# Shaping a minibinder against CheW

The target is the chemotaxis protein CheW from Marinococcus.

Target sequence: MTEENAVKKVIIFRLEAEEYGVEVSYVQSIERMQNFTRIPNAEKSVRGVINLRGVIIPIIDLRKKLSYEEVSYTEETRILILALEGNHAGLIVDAANDVMDIFESEIGAPPQAMSKEEQMYLKNVVKKENRVFTLLNVYAVAESLDTASV

Starting binder sequence: SYYTEEEIRELLKQALKILGLNPDNFKILKTYDSPPDDETDLVEVDGKEYIIVIFLDENGEIIEPKPIKVQ

In silico complex, binder last:
Amino acid sequence: MTEENAVKKVIIFRLEAEEYGVEVSYVQSIERMQNFTRIPNAEKSVRGVINLRGVIIPIIDLRKKLSYEEVSYTEETRILILALEGNHAGLIVDAANDVMDIFESEIGAPPQAMSKEEQMYLKNVVKKENRVFTLLNVYAVAESLDTASV
Amino acid sequence: SYYTEEEIRELLKQALKILGLNPDNFKILKTYDSPPDDETDLVEVDGKEYIIVIFLDENGEIIEPKPIKVQ
């Protein structure tokens, strides 16, 4: 029997007018903004930590990581709680409100007009019908936390 | 969705039961477009919202449901 096979299912999130995707397999929950404990002298994109049901989770401002202008949080702001090989990270995004399946034919090349830092954290561009969004390189984001000095 | 509303409700009952959530009192808030090998819905169960991803085998049987709590 021939079946259509999606290669990924993603949560769609937004920074400003730009859409991005993160594989659902990495997403544990989508939370509203919470008060977090600030960490002095942390890497600039790290805002602090939260205690989520007994787990201490570092919180990354993805706007900062991708060199977007800082803005005030809104009612649409969300924290994407990612689970990666027993570790957790929270990503602050402007909104997270959609789910899509991606087929191999819809996956294009990585964006080339972006900075080297942005290309590090972003993977392929996806063109699906009349929408265009970029996949997040979750492991690259997680590795940036692991390589941060004490 | 590839499935009718009746089929979706039956799949969700089974998935919620597997997940230890209330299978008898839920509301479907949104149904996402999905290929035939899954069914994905935003549901409200006991006042809490979840994206429920239901992976299906070639016979339409549930392989594994995944909840994503949404606030």
């Amino acid at each position: 029997m021939t079946e259509e096979n999606a290669v990924k299912k993603v949560i769609i999130f937004r920074l400003e007018a730009e859409e991005y995707g993160v594989e659902v397999s990495y997403v544990q929950s989508i939370e509203r903004m919470q008060n977090f404990t600030r960490i002095p002298n942390a890497e600039k994109s790290v805002r602090g930590v939260i205690n989520l049901r007994g787990v201490i989770i570092p919180i990354i401002d993805l706007r900062k990581k991708l060199s977007y202008e800082e803005v005030s949080y809104t009612e649409e702001t969300r924290i994407l709680i990612l689970a990666l090989e027993g570790n957790h990270a929270g990503l602050i995004v402007d909104a997270a409100n959609d789910v899509m399946d991606i087929f191999e034919s819809e996956i294009g090349a990585p964006p080339q007009a972006m900075s080297k830092e942005e290309q590090m954290y972003l993977k392929n561009v996806v063109k699906k019908e009349n929408r265009v969004f970029t996949l997040l390189n979750v492991y690259a984001v997680a590795e940036s936390l692991d390589t941060a000095s004490v | 969705s590839y499935y009718t509303e009746e089929e979706i409700r039956e799949l969700l009952k089974q998935a919620l039961k597997i997940l230890g959530l209330n299978p008898d009192n839920f509301k479907i808030l949104k149904t996402y477009d999905s290929p035939p090998d899954d069914e994905t819905d935003l549901v409200e169960v006991d006042g809490k919202e979840y994206i429920i991803v239901i992976f299906l085998d070639e016979n339409g049987e549930i392989i594994e449901p995944k909840p994503i709590k949404v606030q």

Every structure and change in binding here is a computational prediction, unconfirmed by measurement.

## Strand 2 and the loop before it

D38, on the binder's second strand, forms a salt bridge with target K9 but lies near the like charge of target D101. Is D38S an improvement or a regression over the starting design?

A large predicted regression, with no reliable binding pose. In this sequence, the attraction to K9 may matter more than the repulsion from D101. The starting design remains the running best.

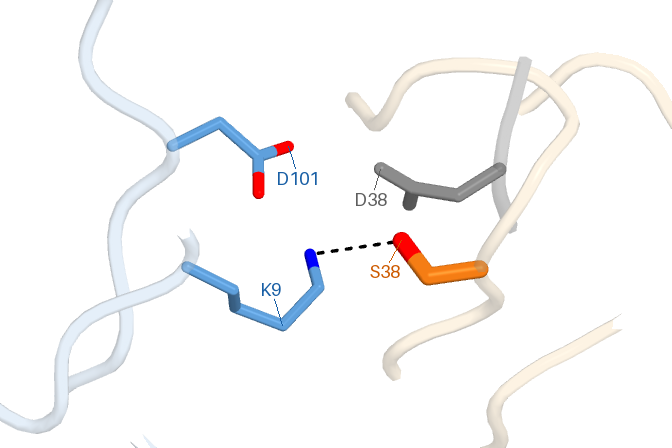
D38S beside target K9 and D101, with the old side chain gray, the new one orange and target residues blue. Only one of the repeated predictions is pictured each time, with dashes for its possible hydrogen bonds; some don't hold up in repeat predictions, and the text doesn't count them.

Binder Y32 rests against target V99 and binder P35 against target D101, while the binder's terminal Q71 hydrogen-bonds to target I30 and E31 and contacts R32. Could Y32I, P35H and Q71E together give a tighter hold?

No, a far looser one is predicted, and the binder cannot be confidently placed. A glutamate beside target E31 might be repelled, but any of the three mutations could be responsible.

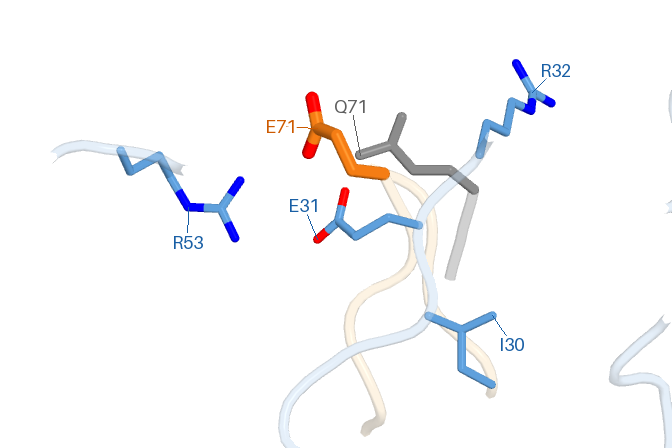
Q71E with target I30, E31, R32 and R53.

Now combine Y32F, which removes the hydroxyl from the ring lying on target V99, with E58A and P67T. Binder E58 has no lasting target contact, and P67 only brushes target Q28. Better, worse or a tie?

Much worse, by prediction. F32 still meets target V99 and adds D98, while A58 and T67 make no steady contact. These contacts do not explain the loss.

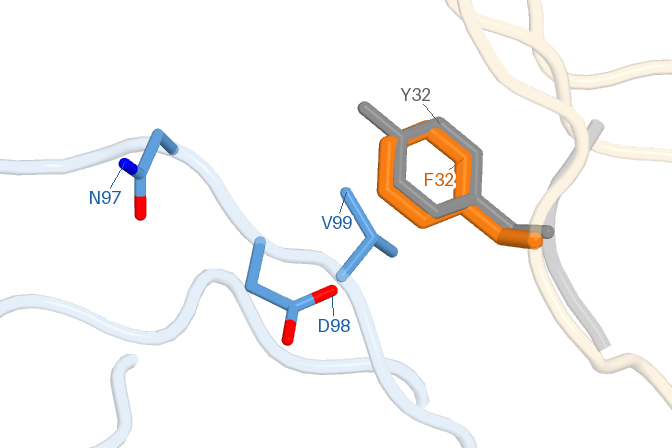
Y32F with target N97, D98 and V99.

The binder's loop residue D33 just grazes target D101. Can we make D33H without losing binding?

No, binding is expected to drop. The histidine only skims target K9, D101 and F103, while binder P35 loses its contact with D101 and binder V53 its contact with K9. The bulkier ring may shift how the loop sits.

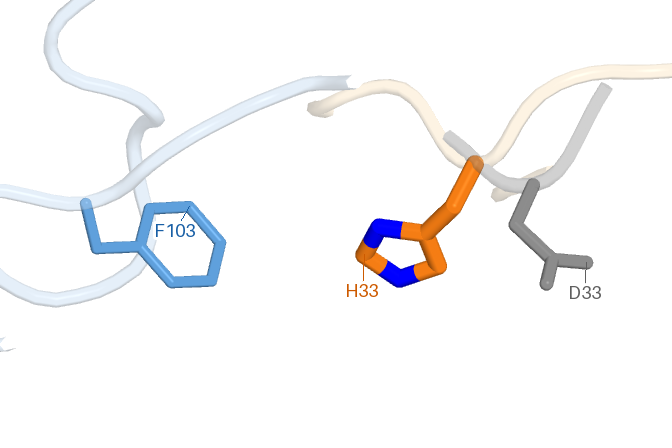
D33H near target F103.

## The C-terminal end and the loop

Binder Q71 pairs its backbone with target I30, hydrogen-bonds to E31 and lies against E31 and R32. Is Q71F an improvement or a regression?

A predicted regression, so we still keep the starting design. Phenylalanine preserves the I30 pairing and E31 packing and adds a backbone hydrogen bond to target R78, but gives up the E31 bond and R32 contact. This charged patch probably suits a polar amide better than an aromatic ring.

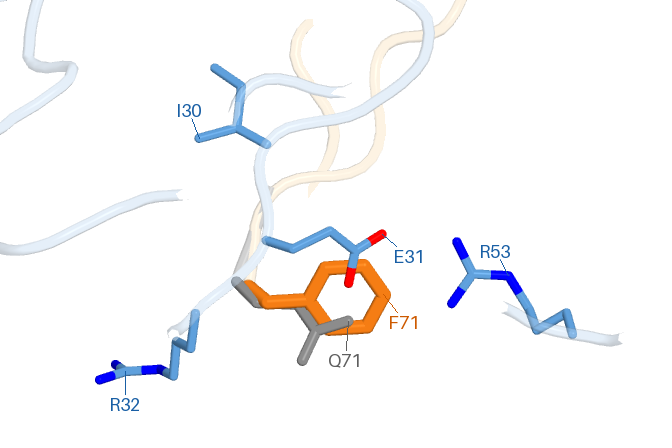
Q71F with target I30, E31, R32 and R53.

In the binder's loop, P35 leans on target D101 and D37 brushes target N5. On strand 4, K69 pairs its backbone with target I30, close to the like charge of target R53. Could P35S, D37S and K69L tighten the hold?

Yes, the modelled hold is tighter, and all three enter the running best. S35 bonds through its backbone to target D101 and contacts F103, S37 settles against N5, and L69 keeps the I30 pairing. Binder K30 gains a hydrogen bond to the target backbone at N97, and binder D33 engages target K9 and M100. Reduced repulsion and a more pliable loop may both help, though their shares cannot be separated.

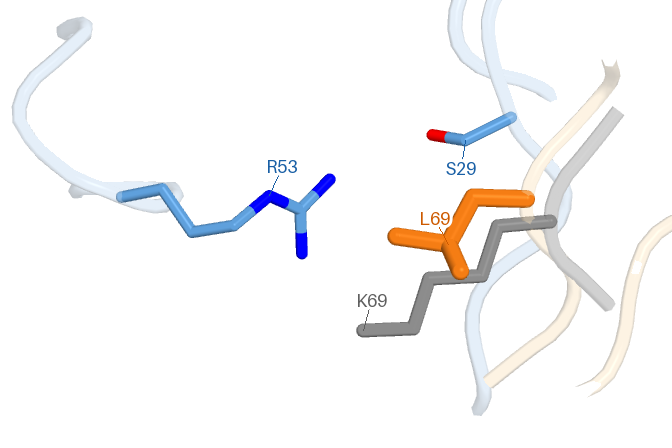
K69L with target S29 and R53.

## Strand 2 opposite target K9

In this new running best, binder D38 lies against target K9 and forms a salt bridge with it, still near target D101. Would you call D38S here better, worse or a tie?

Better, in the prediction, and it is carried forward. S38 hydrogen-bonds to K9, and binder S35 gains a bond to D101, although binder Q71 stops packing against target E31. The same mutation was very damaging in the starting design. Plausibly the added loop contacts now make the salt bridge dispensable, so shedding a negative charge near D101 pays off.

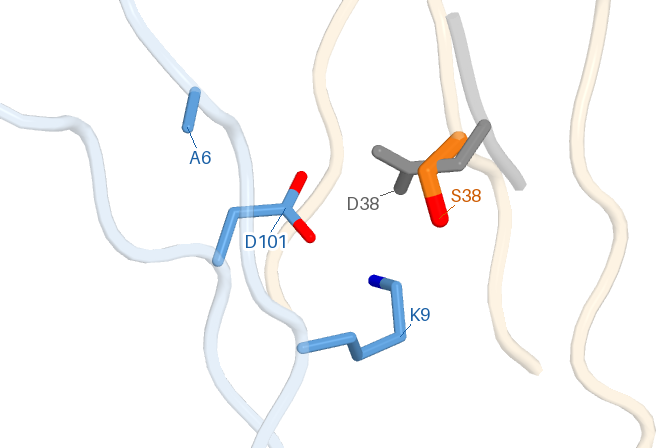
D38S with target A6, K9 and D101.

Next along the binder strand, E39 makes no lasting contact with the target. Can we make E39L without losing binding?

Yes, binding is expected to hold steady. Leucine only grazes target K9, probably too lightly to matter, and the running best keeps E39.

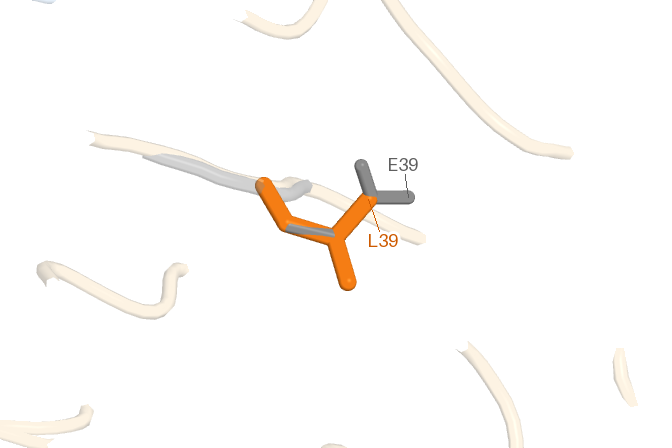
E39L, with no target residue near enough to draw.

Binder T40 hydrogen-bonds to target K9 and sits against K9 and V99. Binder S34 skims target K9 and D101, and E39 has no steady partner. Is a design with S34N, E39L and T40A an improvement or a regression?

A predicted improvement, and the new running best. A40 keeps the packing without the hydrogen bond, while N34 and L39 touch the target only lightly. Binder S38 now rests against K9 and also bonds to D101. A smaller residue at position 40 may let the strand settle closer, but this design alone cannot assign credit.

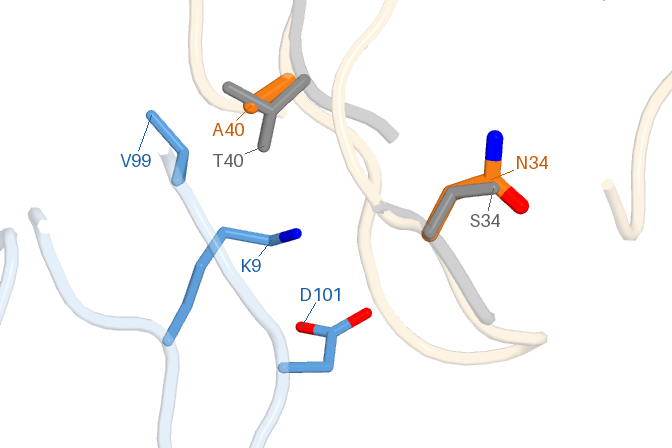
T40A and S34N with target K9, V99 and D101.

Binder A40 is tucked against target V99 and the positively charged K9. Could A40E give a tighter hold?

No, the computed hold is far looser. Glutamate does form a salt bridge with K9, but it also approaches the negative target D101, and binder D33 loses its contacts with target K9, M100 and D101. The longer, charged side chain seems to gain its ion pair by dislodging the loop.

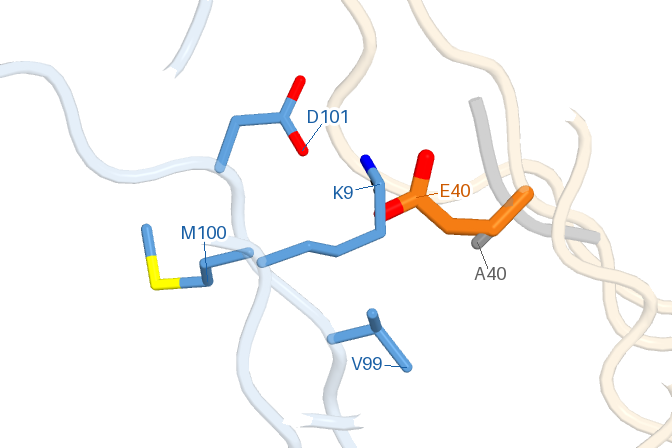
A40E with target K9, V99, M100 and D101.

## The loop between strands 1 and 2

Binder Y32 lies across target D98 and V99. Is Y32F, on its own, better, worse or a tie?

A predicted tie, so tyrosine stays. Phenylalanine covers the same residues, suggesting that the ring matters more than the hydroxyl. The earlier loss with Y32F may therefore have come from E58A or P67T, although the surrounding sequence differed.

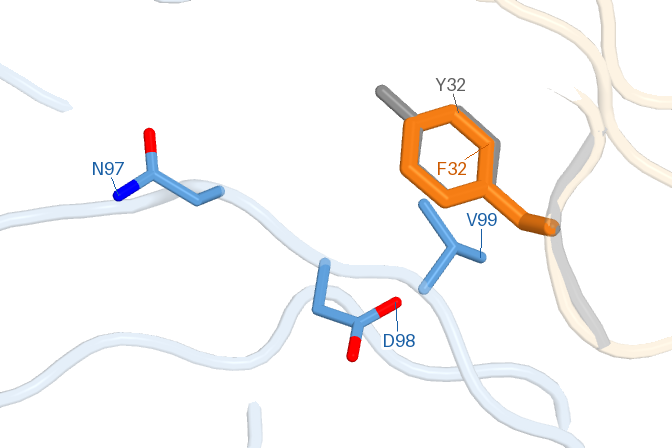
Y32F beside target N97, D98 and V99.

Binder P36 makes only glancing contact with target E4 and N5. Can we introduce P36N without sacrificing binding?

Yes, predicted binding is about the same, and the running best is unchanged. Asparagine merely brushes target E3, so neither side chain appears to contribute much to the interface.

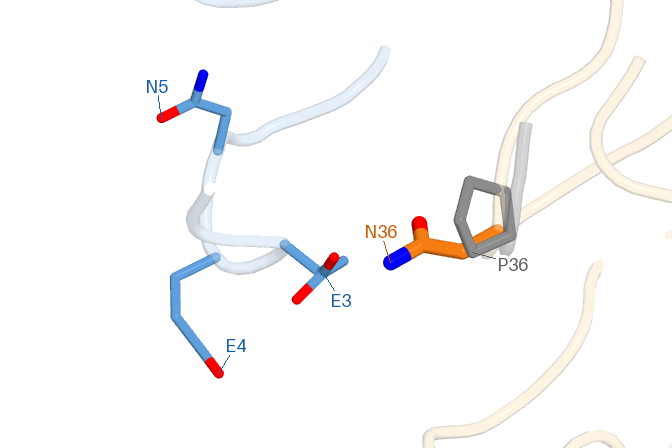
P36N near target E3, E4 and N5.

## The face formed by strands 2 and 4

Binder I68 nestles among target V24, V27, S29 and I30. Binder Y32 covers target D98 and V99, and S38 bonds to target K9 and D101. Do Y32Q, S38Y and I68V amount to an improvement or a regression?

A large regression in the prediction, with no dependable pose. Losing a ring at 32, crowding a small polar site at 38 and trimming a hydrophobic side chain at 68 could each hurt, and we cannot tell which does.

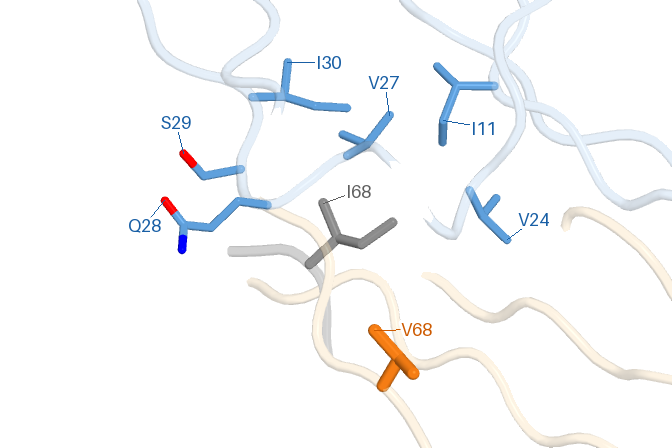
I68V, laid onto the earlier design's pose, with target I11, V24, V27, Q28, S29 and I30.

Binder P67, on strand 4, lightly touches target Q28. Could P67A tighten the hold?

No, the modelled hold stays similar, and proline is retained. Alanine grazes Q28 just as lightly, which suggests that proline's rigid ring is not essential here.

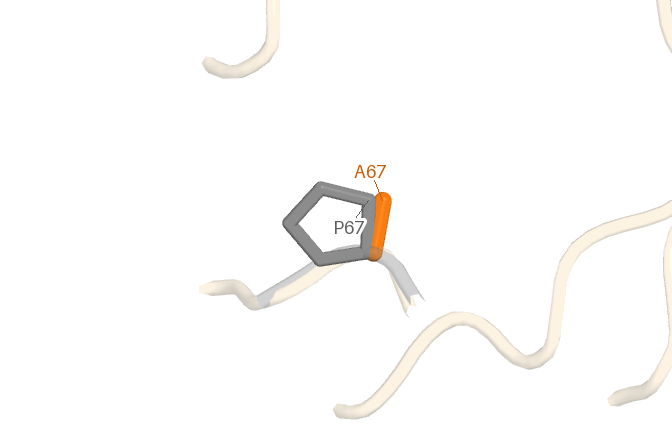
P67A, with no target residue close enough to show.

Return to binder A40, with its methyl group against target K9 and V99. Would you call A40K better, worse or a tie?

Far worse, by prediction, and no convincing bound arrangement emerges. Repulsion from K9 may contribute, but since glutamate also fares badly, a shortage of room for long, charged side chains is the likelier common cause.

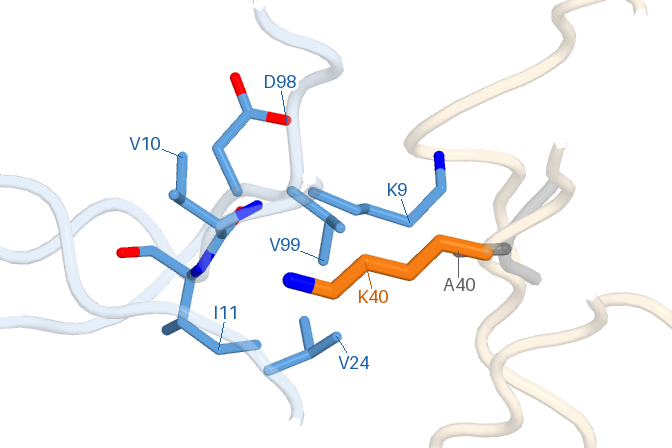
A40K, laid onto the earlier design's pose, with target K9, V10, I11, V24, D98 and V99.

A40T restores the original threonine where alanine meets target K9 and V99. Can we make it without losing binding?

No, binding is predicted to fall, so alanine stays. Threonine regains its hydrogen bond to K9, but binder S38 loses its packing against K9 and its bond to target D101. This reversal isolates a benefit of alanine, whose small size probably lets S38 reach its partners.

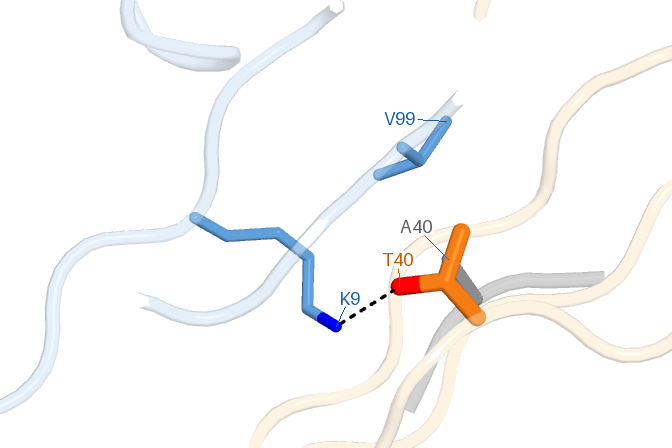
A40T with target K9 and V99.

## The whole interface

The best design overall carries S34N, P35S, D37S, D38S, E39L, T40A and K69L. It is predicted to bind far better than the start, with a confidently modelled interface.

Final binder sequence: SYYTEEEIRELLKQALKILGLNPDNFKILKTYDNSPSSLADLVEVDGKEYIIVIFLDENGEIIEPKPILVQ

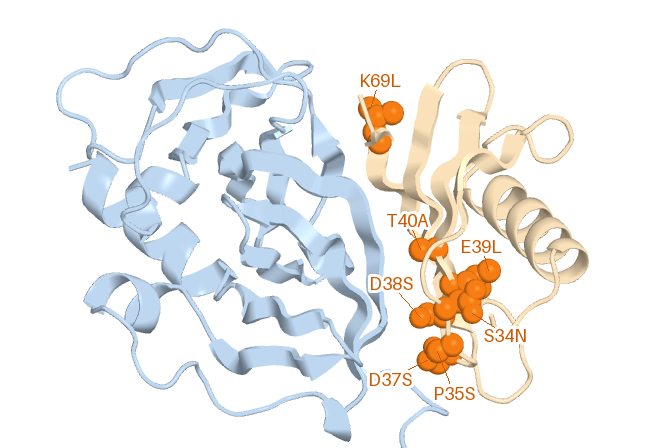
The final complex, with the target pale blue, the binder pale orange and side chains that differ from the start as orange spheres.

What does CheW want from a binder? Around target K9 and D101, the predictions favor small, uncharged binder residues: alanine at 40 and hydrogen-bonding serines at 35 and 38, supported by loop contacts from D33 and S37. Serine at 38 helps only in the design already carrying P35S, D37S and K69L.

The favored designs also keep hydrophobic packing, with an aromatic ring at binder position 32 over target D98 and V99, I51 on target V99, V53 against target K9 and V24, and I68 among target V24, V27 and I30. Binder K66 bonds to the target backbone at V27, while uncharged L69 and polar Q71 pair their backbones with target I30.

Binder positions 36, 39 and 67 tolerate the single mutations tried. The predictions argue against larger or charged residues at 40, histidine at 33 and phenylalanine at 71, and against adding a salt bridge or hydrogen bond at the expense of neighboring contacts.